A binder for this site on a bacterial aldehyde-activating protein has to deal with mixed chemistry: hydrophobic side chains on strands, bordered by loops carrying charges, hydroxyls and backbone polar groups. Covering the former sheds water favorably, while burying the latter costs energy unless they find new partners. The structures here were all modelled, and every effect on binding is a prediction drawn from them, not a measurement.

Target sequence: MRTYTGGCACGANRYEINTEPLLMAHCQCRDCQEATGSGHASVLVFPKSGAKLSGSVTEYSTKADSGETKKRAFCPTCGSPLYTFLESMPEVFVIKAGSLDDPTVFQPQMVVYTDSGCAWDYIDPALPSYPKMSPST

Starting binder, a 64-residue minibinder with three helices: GGKRGEEEEEDEFRAAIREMEERRIKRFLEENGDEDMSEEEREEAEELIRLYEMLIEHPHDIFG

Here is the predicted structure of the unmutated complex.
Amino acid sequence: MRTYTGGCACGANRYEINTEPLLMAHCQCRDCQEATGSGHASVLVFPKSGAKLSGSVTEYSTKADSGETKKRAFCPTCGSPLYTFLESMPEVFVIKAGSLDDPTVFQPQMVVYTDSGCAWDYIDPALPSYPKMSPST
Amino acid sequence: GGKRGEEEEEDEFRAAIREMEERRIKRFLEENGDEDMSEEEREEAEELIRLYEMLIEHPHDIFG
């Protein structure tokens, strides 16, 4: 079992997670692009129960496509995006792979919301990809 | 094309998550050796299964 450590650029916000992630992925949705200032977010989803978070983050709310509230957390001192908390699913939380002390432990298993991906945002074409998981009728 | 619609794509996504669950549970069992699981270890395995079931049932809560 591996311990996952990391935090914001300035060190004011840190985490130590003593469980394995449930999944690792890239997400090219517009909210992830805006939250990171990039073409996608690279994320790990963890059980909340194995995590120790220190410091104080600032949060803002967005709506997922399901209509559920997501709380996106960042360091108010240096601006680093760190976490997403899910109001409908408080048992888990999301970290950004760029906040890891050792980013090489991030091994994405899929990429989602590729329909909103930009041409300049190259993602490994061998990854399973899902253009959109919309419940369209 | 409508051959591989959004419903099939979502089924493939859910299947991928189920495979991740299987591998994660297998790893958990291997870390506890080939001996009997304690009640706490059994509860941990059940919690992992529950967490993956939530991800499978509510993928749009996490992504998008």

## Design 1: position 55

The first edit, p.Leu55Asn, gave a probably much worse binder. Leu55, in the binder's second helix, had rested against the target's Leu22, and with asparagine there was no reliable binding pose. A polar amide is presumably a poor partner for that hydrophobic side chain. The starting binder remained the best design so far.

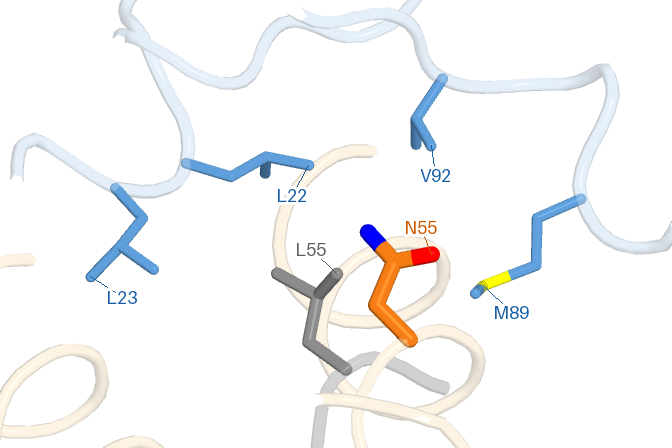
The p.Leu55Asn edit near target Leu22, Leu23 and Met89, with the old side chain gray, the new one orange and target residues blue. Throughout, dashed lines are the polar contacts of just the one model drawn; the text counts only contacts that most of the models share.

## Design 2: positions 51 and 55

The binder received p.Leu51Ala/p.Leu55Tyr, and predicted binding declined steeply. Both leucines had touched target Leu22, and Leu51 also reached the target's Pro47 and Glu91. Alanine might leave a gap and tyrosine might crowd its neighbors, but with no trustworthy pose and simultaneous edits, neither can be singled out.

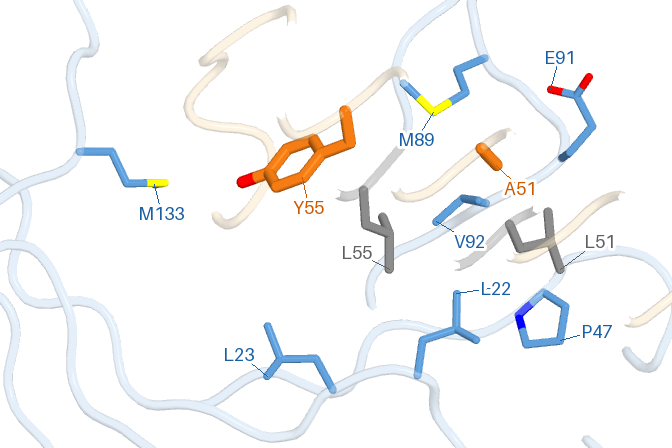
The p.Leu51Ala/p.Leu55Tyr edits beside target Leu22, Leu23, Pro47 and Glu91.

## Design 3: position 47

Introducing p.Glu47Leu gave tighter predicted binding. The glutamate, in the second helix, had made no lasting contact, whereas leucine lay against target Leu22, Pro47, Met89, Glu91 and Val92. The likely benefit was hydrophobic cover in place of a charge near another acid. The pose also shifted: binder Leu48 reached target Leu22, and binder Glu12 and Ala16 replaced Glu9 against target Tyr130. This became the best design so far.

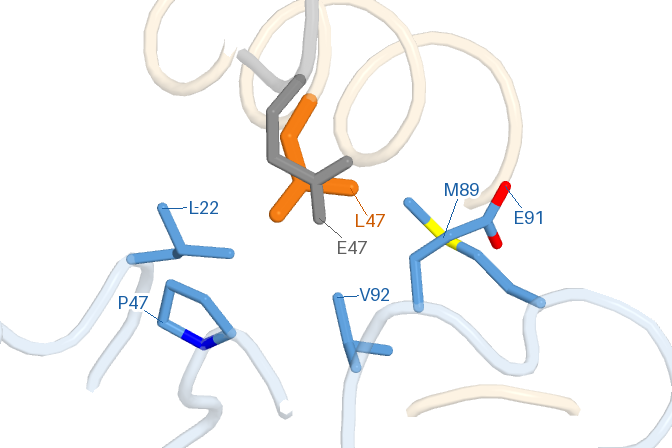
The p.Glu47Leu edit among target Leu22, Pro47, Met89, Glu91 and Val92, with the old binder laid onto the new pose.

## Design 4: position 16

In the first helix, p.Ala16Ser left predicted binding essentially as it was. Serine traded alanine's packing on target Tyr130 for a hydrogen bond to it, while the backbone of binder Gly64 lost its bond to target Lys70. An exposed hydrogen bond competes with water and may add little. The edit was not kept.

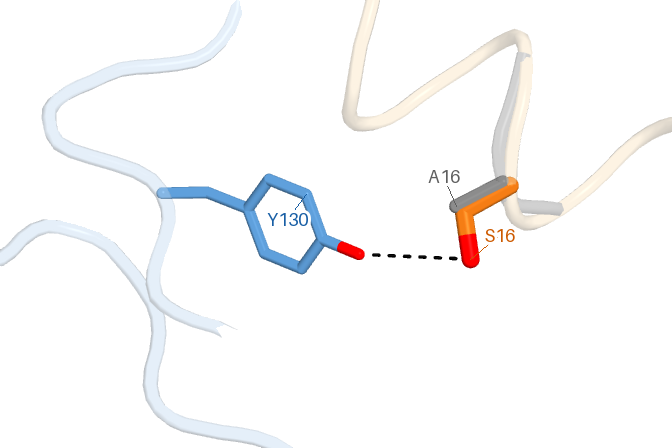
The p.Ala16Ser edit next to target Tyr130.

## Design 5: positions 14 and 62

After p.Arg14Leu/p.Ile62Thr, modelled binding deteriorated badly, and no dependable pose emerged. Binder Arg14 had hydrogen bonded to the backbone of target Ser134, which a leucine side chain cannot do. Ile62, in the third helix, had grazed target Val45, Leu86, Met89 and Val94, unwelcoming company for a hydroxyl. Either edit could have been responsible.

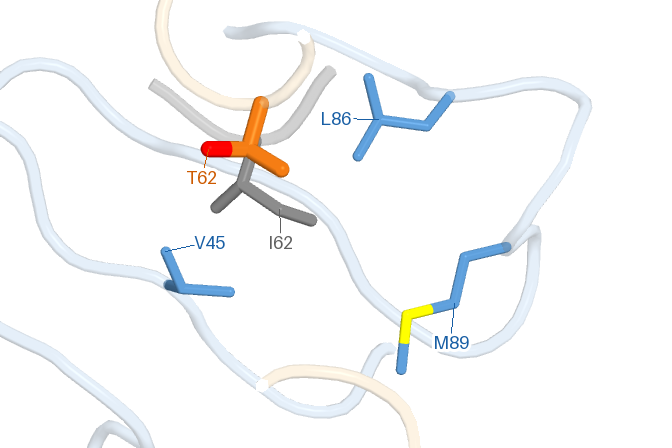
The p.Ile62Thr edit near target Val45, Leu86 and Met89.

## Design 6: positions 48 and 63

Against the best design so far, p.Leu48Lys/p.Phe63Tyr was computed to be strongly negative for binding. Binder Leu48 had covered target Leu22, and binder Phe63 had nestled among target Leu23, Ala25, Cys27 and Val112. Each edit brought a polar group to a nonpolar contact, plausibly explaining why the pose became uncertain, though their shares are unknown.

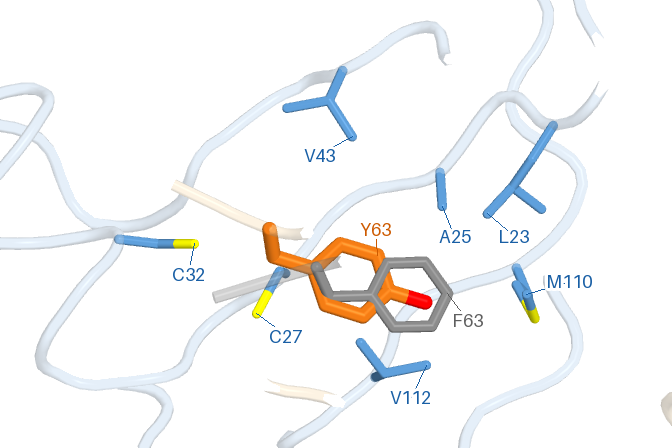
The p.Phe63Tyr edit among target Leu23, Ala25, Cys27 and Val112.

## Design 7: positions 11 and 48

The pair p.Asp11Tyr/p.Leu48Arg gave a probably worse binder. Binder Asp11 had only brushed target Met133, and tyrosine found no stable partner. Arg48 still leaned on target Leu22 and added a hydrogen bond to its backbone, but the binder's Glu12 left target Tyr130 and its Gly64 released target Arg72. Charge may be unwelcome at position 48, although neither design tested that alone.

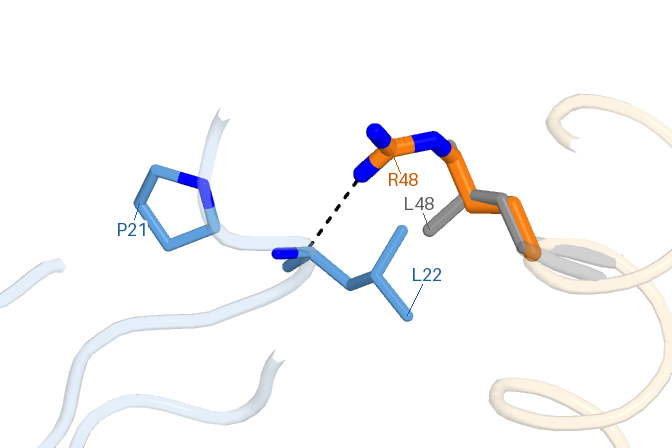
The p.Leu48Arg edit beside target Pro21 and Leu22.

## Design 8: positions 16 and 54

With p.Ala16His/p.Met54Phe, the predicted outcome was an improvement. Where alanine had touched only target Tyr130, histidine hydrogen bonded to it and also packed against target Met110 and Pro128. Binder Phe54 kept methionine's contact with target Ser88 and extended to Met89, while binder Glu9 regained target Tyr130 and the Lys132 backbone. Both rings plausibly covered more surface, but the credit cannot be divided. Both edits were carried forward in the new best design so far.

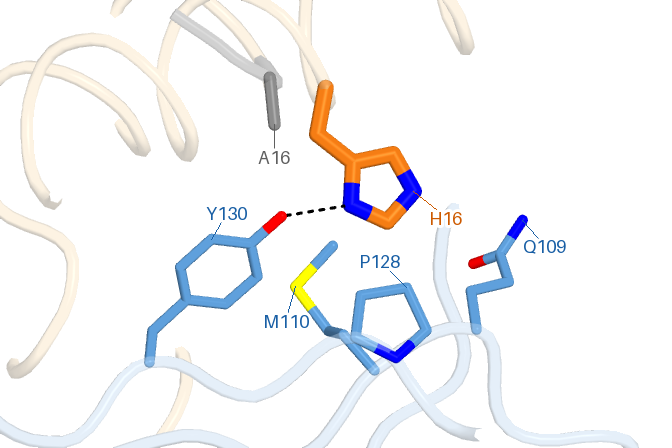
The p.Ala16His edit with target Met110, Pro128 and Tyr130.

## Design 9: positions 50 and 64

Introducing p.Arg50Leu/p.Gly64Asn made predicted binding far looser. Binder position 50 gave up a salt bridge with target Glu91 for packing on target Met89. At the binder's C-terminus, asparagine hydrogen bonded to target Asp31, but glycine's backbone bond to target Arg72 disappeared, as did that of binder His60 to target Lys70. The lost charge pair, a disturbed terminus or both may have outweighed the new contacts.

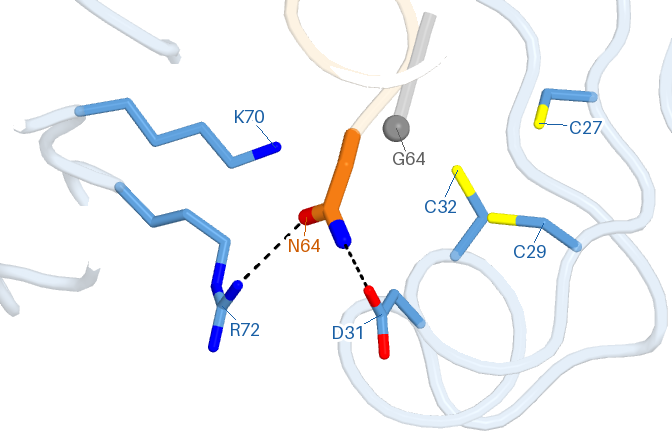
The p.Gly64Asn edit near target Asp31, Lys70 and Arg72.

## Design 10: positions 6 and 50

The edits p.Glu6Asp/p.Arg50Lys left modelled binding about where it was. Lysine preserved the salt bridge to target Glu91 and touched target Met89, suggesting that either basic residue can serve. Binder Asp6 formed a salt bridge with target Lys132, which glutamate had scarcely reached, yet no net gain appeared, perhaps because the pair was exposed to water. Neither edit was retained.

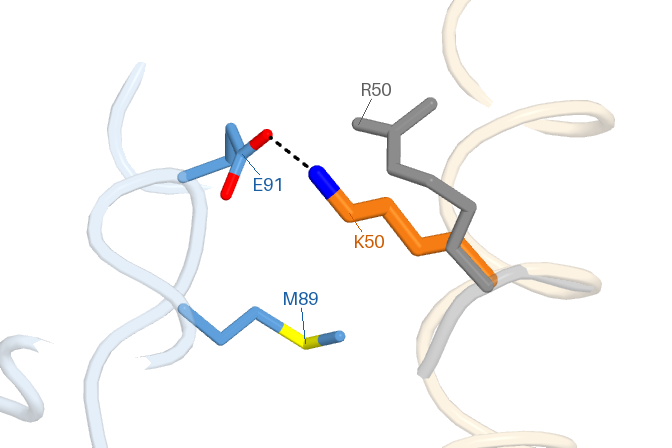
The p.Arg50Lys edit facing target Met89 and Glu91.

## Design 11: position 60

Following p.His60Tyr, predicted binding deteriorated sharply. In the best design so far, this third-helix histidine sat among target Cys29, Asp31, Asp65 and Tyr113, hydrogen bonding to Asp65 and, through its backbone, to Lys70 and Tyr113. Tyrosine lay instead against target Val112, Tyr113, Tyr130 and Lys132 without those bonds, and binder Glu9 lost its hold on the last two. The larger ring apparently did not suit histidine's polar niche.

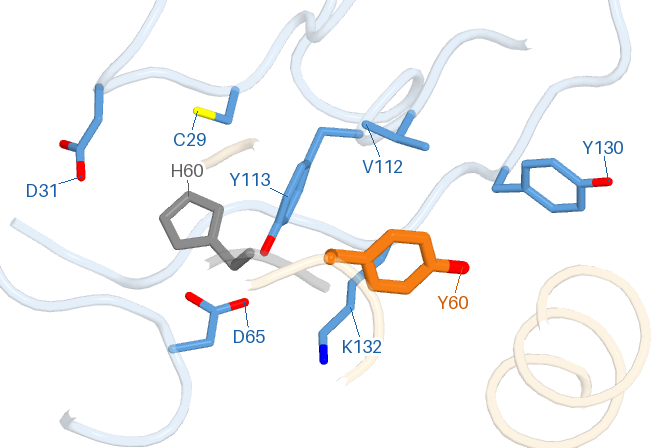
The p.His60Tyr edit with target Asp31, Asp65, Tyr113 and Tyr130.

## Design 12: positions 52 and 60

Computed against the best design so far, p.Tyr52Phe/p.His60Phe was heavily unfavorable for binding. Without its hydroxyl, binder residue 52 could no longer bond to the backbone of target Leu22. Phe60 touched target Val112 and Tyr113 but lost histidine's hydrogen bonds, much as tyrosine had. That resemblance makes position 60 a likely contributor and leaves the cost at 52 unresolved.

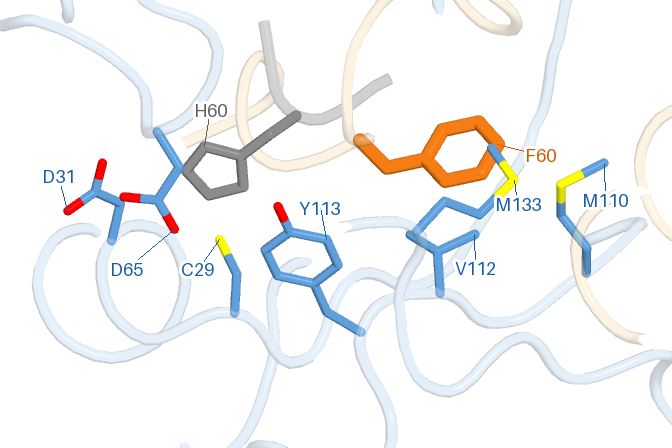
The p.His60Phe edit with target Asp65, Val112 and Tyr113.

## Design 13: position 2

The edit p.Gly2Leu was probably neutral for binding. Neither residue, in the binder's N-terminal loop, made persistent contact with the target, so the added hydrophobic surface presumably had nothing to cover. Glycine stayed.

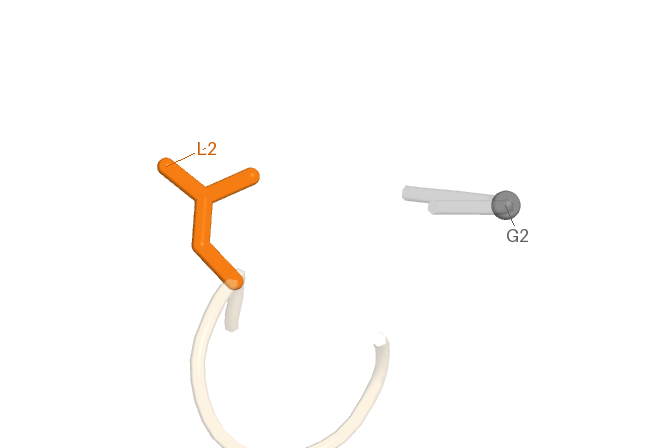
The p.Gly2Leu edit, with the old binder laid onto the new pose and no target residue near enough to draw.

## Design 14: positions 5 and 60

The binder was given p.Gly5Glu/p.His60Gly, and predicted binding fell a long way. Its position 5 stayed clear of the target before and after. Gly60 barely reached target Asp65, Lys70 and Tyr113, and binder Glu9 again let go of target Tyr130 and Lys132. Since shrinking the residue accompanied a large loss just as enlarging it had, histidine's particular shape and hydrogen bonding seem to matter.

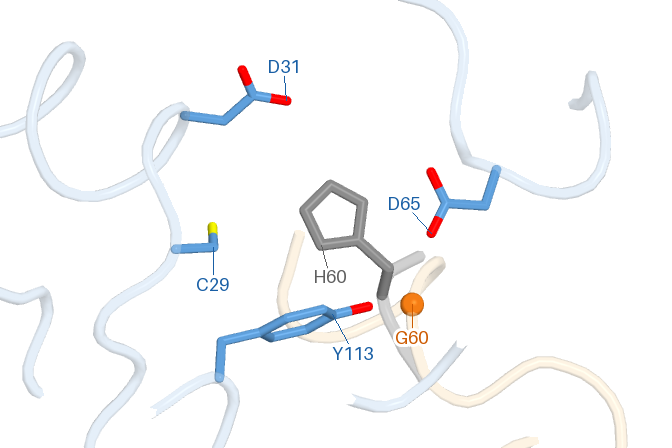
The p.His60Gly edit near target Cys29, Asp31, Asp65 and Tyr113.

## Design 15: positions 51 and 55

Introducing p.Leu51Glu/p.Leu55Lys led to much looser predicted binding, with no credible pose. By now binder Leu51 rested on target Leu22, Val45 and Met89, and binder Leu55 on target Leu23. Glutamate and lysine at this spacing can pair along a helix, but that would hardly repay stripping their water against a hydrophobic surface.

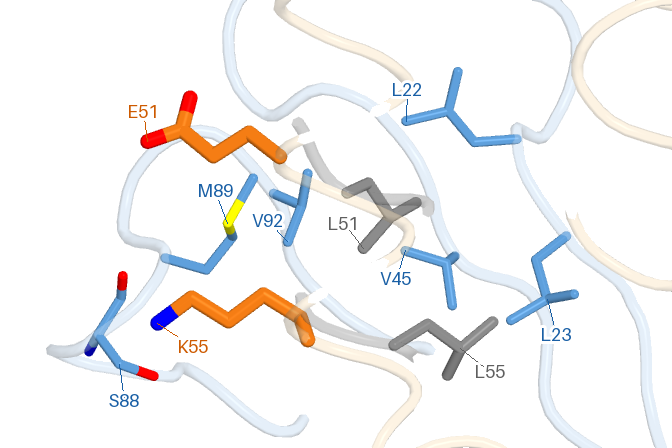
The p.Leu51Glu/p.Leu55Lys edits near target Leu22, Leu23, Val45 and Met89, with the variant laid onto the earlier design's pose.

## Design 16: position 51

On its own, p.Leu51Lys greatly weakened modelled binding. Lysine still touched target Leu22, but exchanged target Val45 and Met89 for Pro47, Glu91 and Val92, forming no salt bridge. Binder Leu47 lost its packing on target Leu22 and Pro47, so lysine seems to have intruded on its neighbor's site. Together with the alanine and glutamate designs, this suggests that position 51 needs hydrophobic bulk.

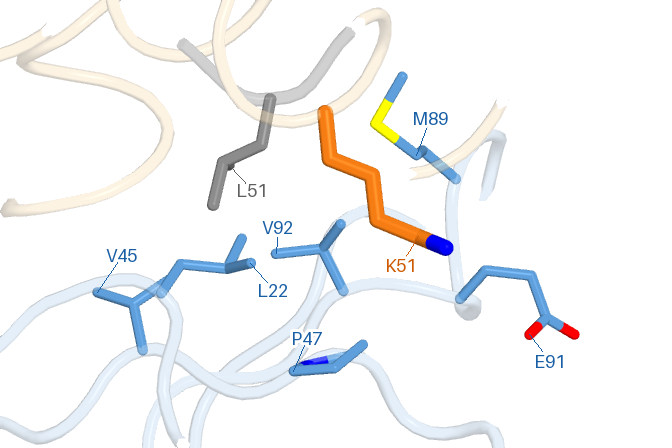
The p.Leu51Lys edit among target Leu22, Val45, Pro47, Met89 and Glu91.

## Design 17: positions 10 and 62

After p.Glu10His/p.Ile62Val, predicted binding improved. Binder Glu10 had hardly touched target Ser134, whereas histidine hydrogen bonded to its backbone and packed on target Ser136. Valine, nonpolar unlike the earlier threonine, kept isoleucine's light contacts with target Leu23, Val45, Leu86 and Val94. Binder His60 also gained a hydrogen bond to target Asp31. The visible changes point toward His10, but neither edit was tested alone, and both were kept.

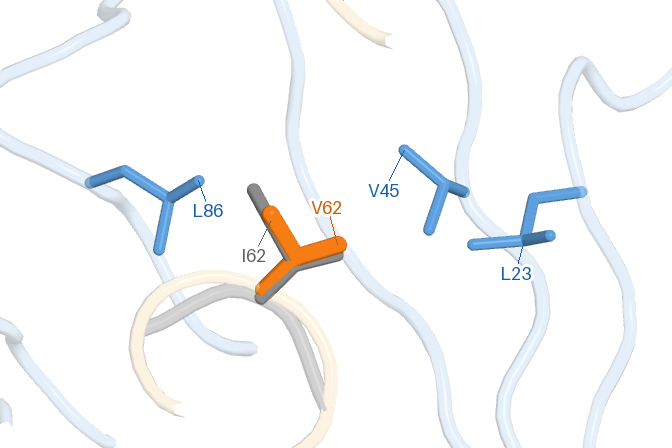
The p.Ile62Val edit near target Leu23, Val45 and Leu86.

## What this target wants from a binder

Design 17 was the best overall, carrying p.Glu10His/p.Ala16His/p.Glu47Leu/p.Met54Phe/p.Ile62Val. It was predicted to bind far better than the starting binder, with a confidently modelled interface.

Final sequence: GGKRGEEEEHDEFRAHIREMEERRIKRFLEENGDEDMSEEEREEAELLIRLYEFLIEHPHDVFG

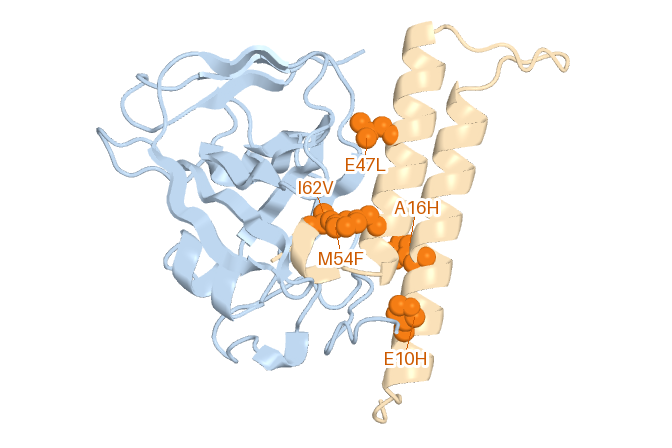
The whole final complex, with the target pale blue, the binder pale orange and side chains that differ from the start as orange spheres.

The predictions favor a hydrophobic face on the binder's second helix, over target Leu22, Leu23, Pro47, Met89 and Val92. Leucines at 47, 51 and 55 have the clearest support, from single edits, with Leu48 and Phe54 supported only by paired ones. At the rim, the favored designs kept a basic residue at binder position 50 for target Glu91, and binder Tyr52 bonded to the target's Leu22 backbone.

At the binder's C-terminal end, the models favor histidine at 60, near target Asp31, Asp65 and Tyr113. Less directly, they support an aliphatic residue at 62, phenylalanine at 63 against target Leu23, Ala25, Cys27 and Val112, and glycine at 64, whose backbone meets target Lys70 and Arg72. Along the first helix, binder Glu9, His10, Phe13 and His16 engage target Met110 and the loop from Pro128 to Ser136, where side chains that both pack and hydrogen bond appear to suit.

The predictions argue against polar or charged residues within the hydrophobic face, larger rings or glycine at 60, and counting on an exposed hydrogen bond, an exposed salt bridge or a distant hydrophobic residue to add affinity.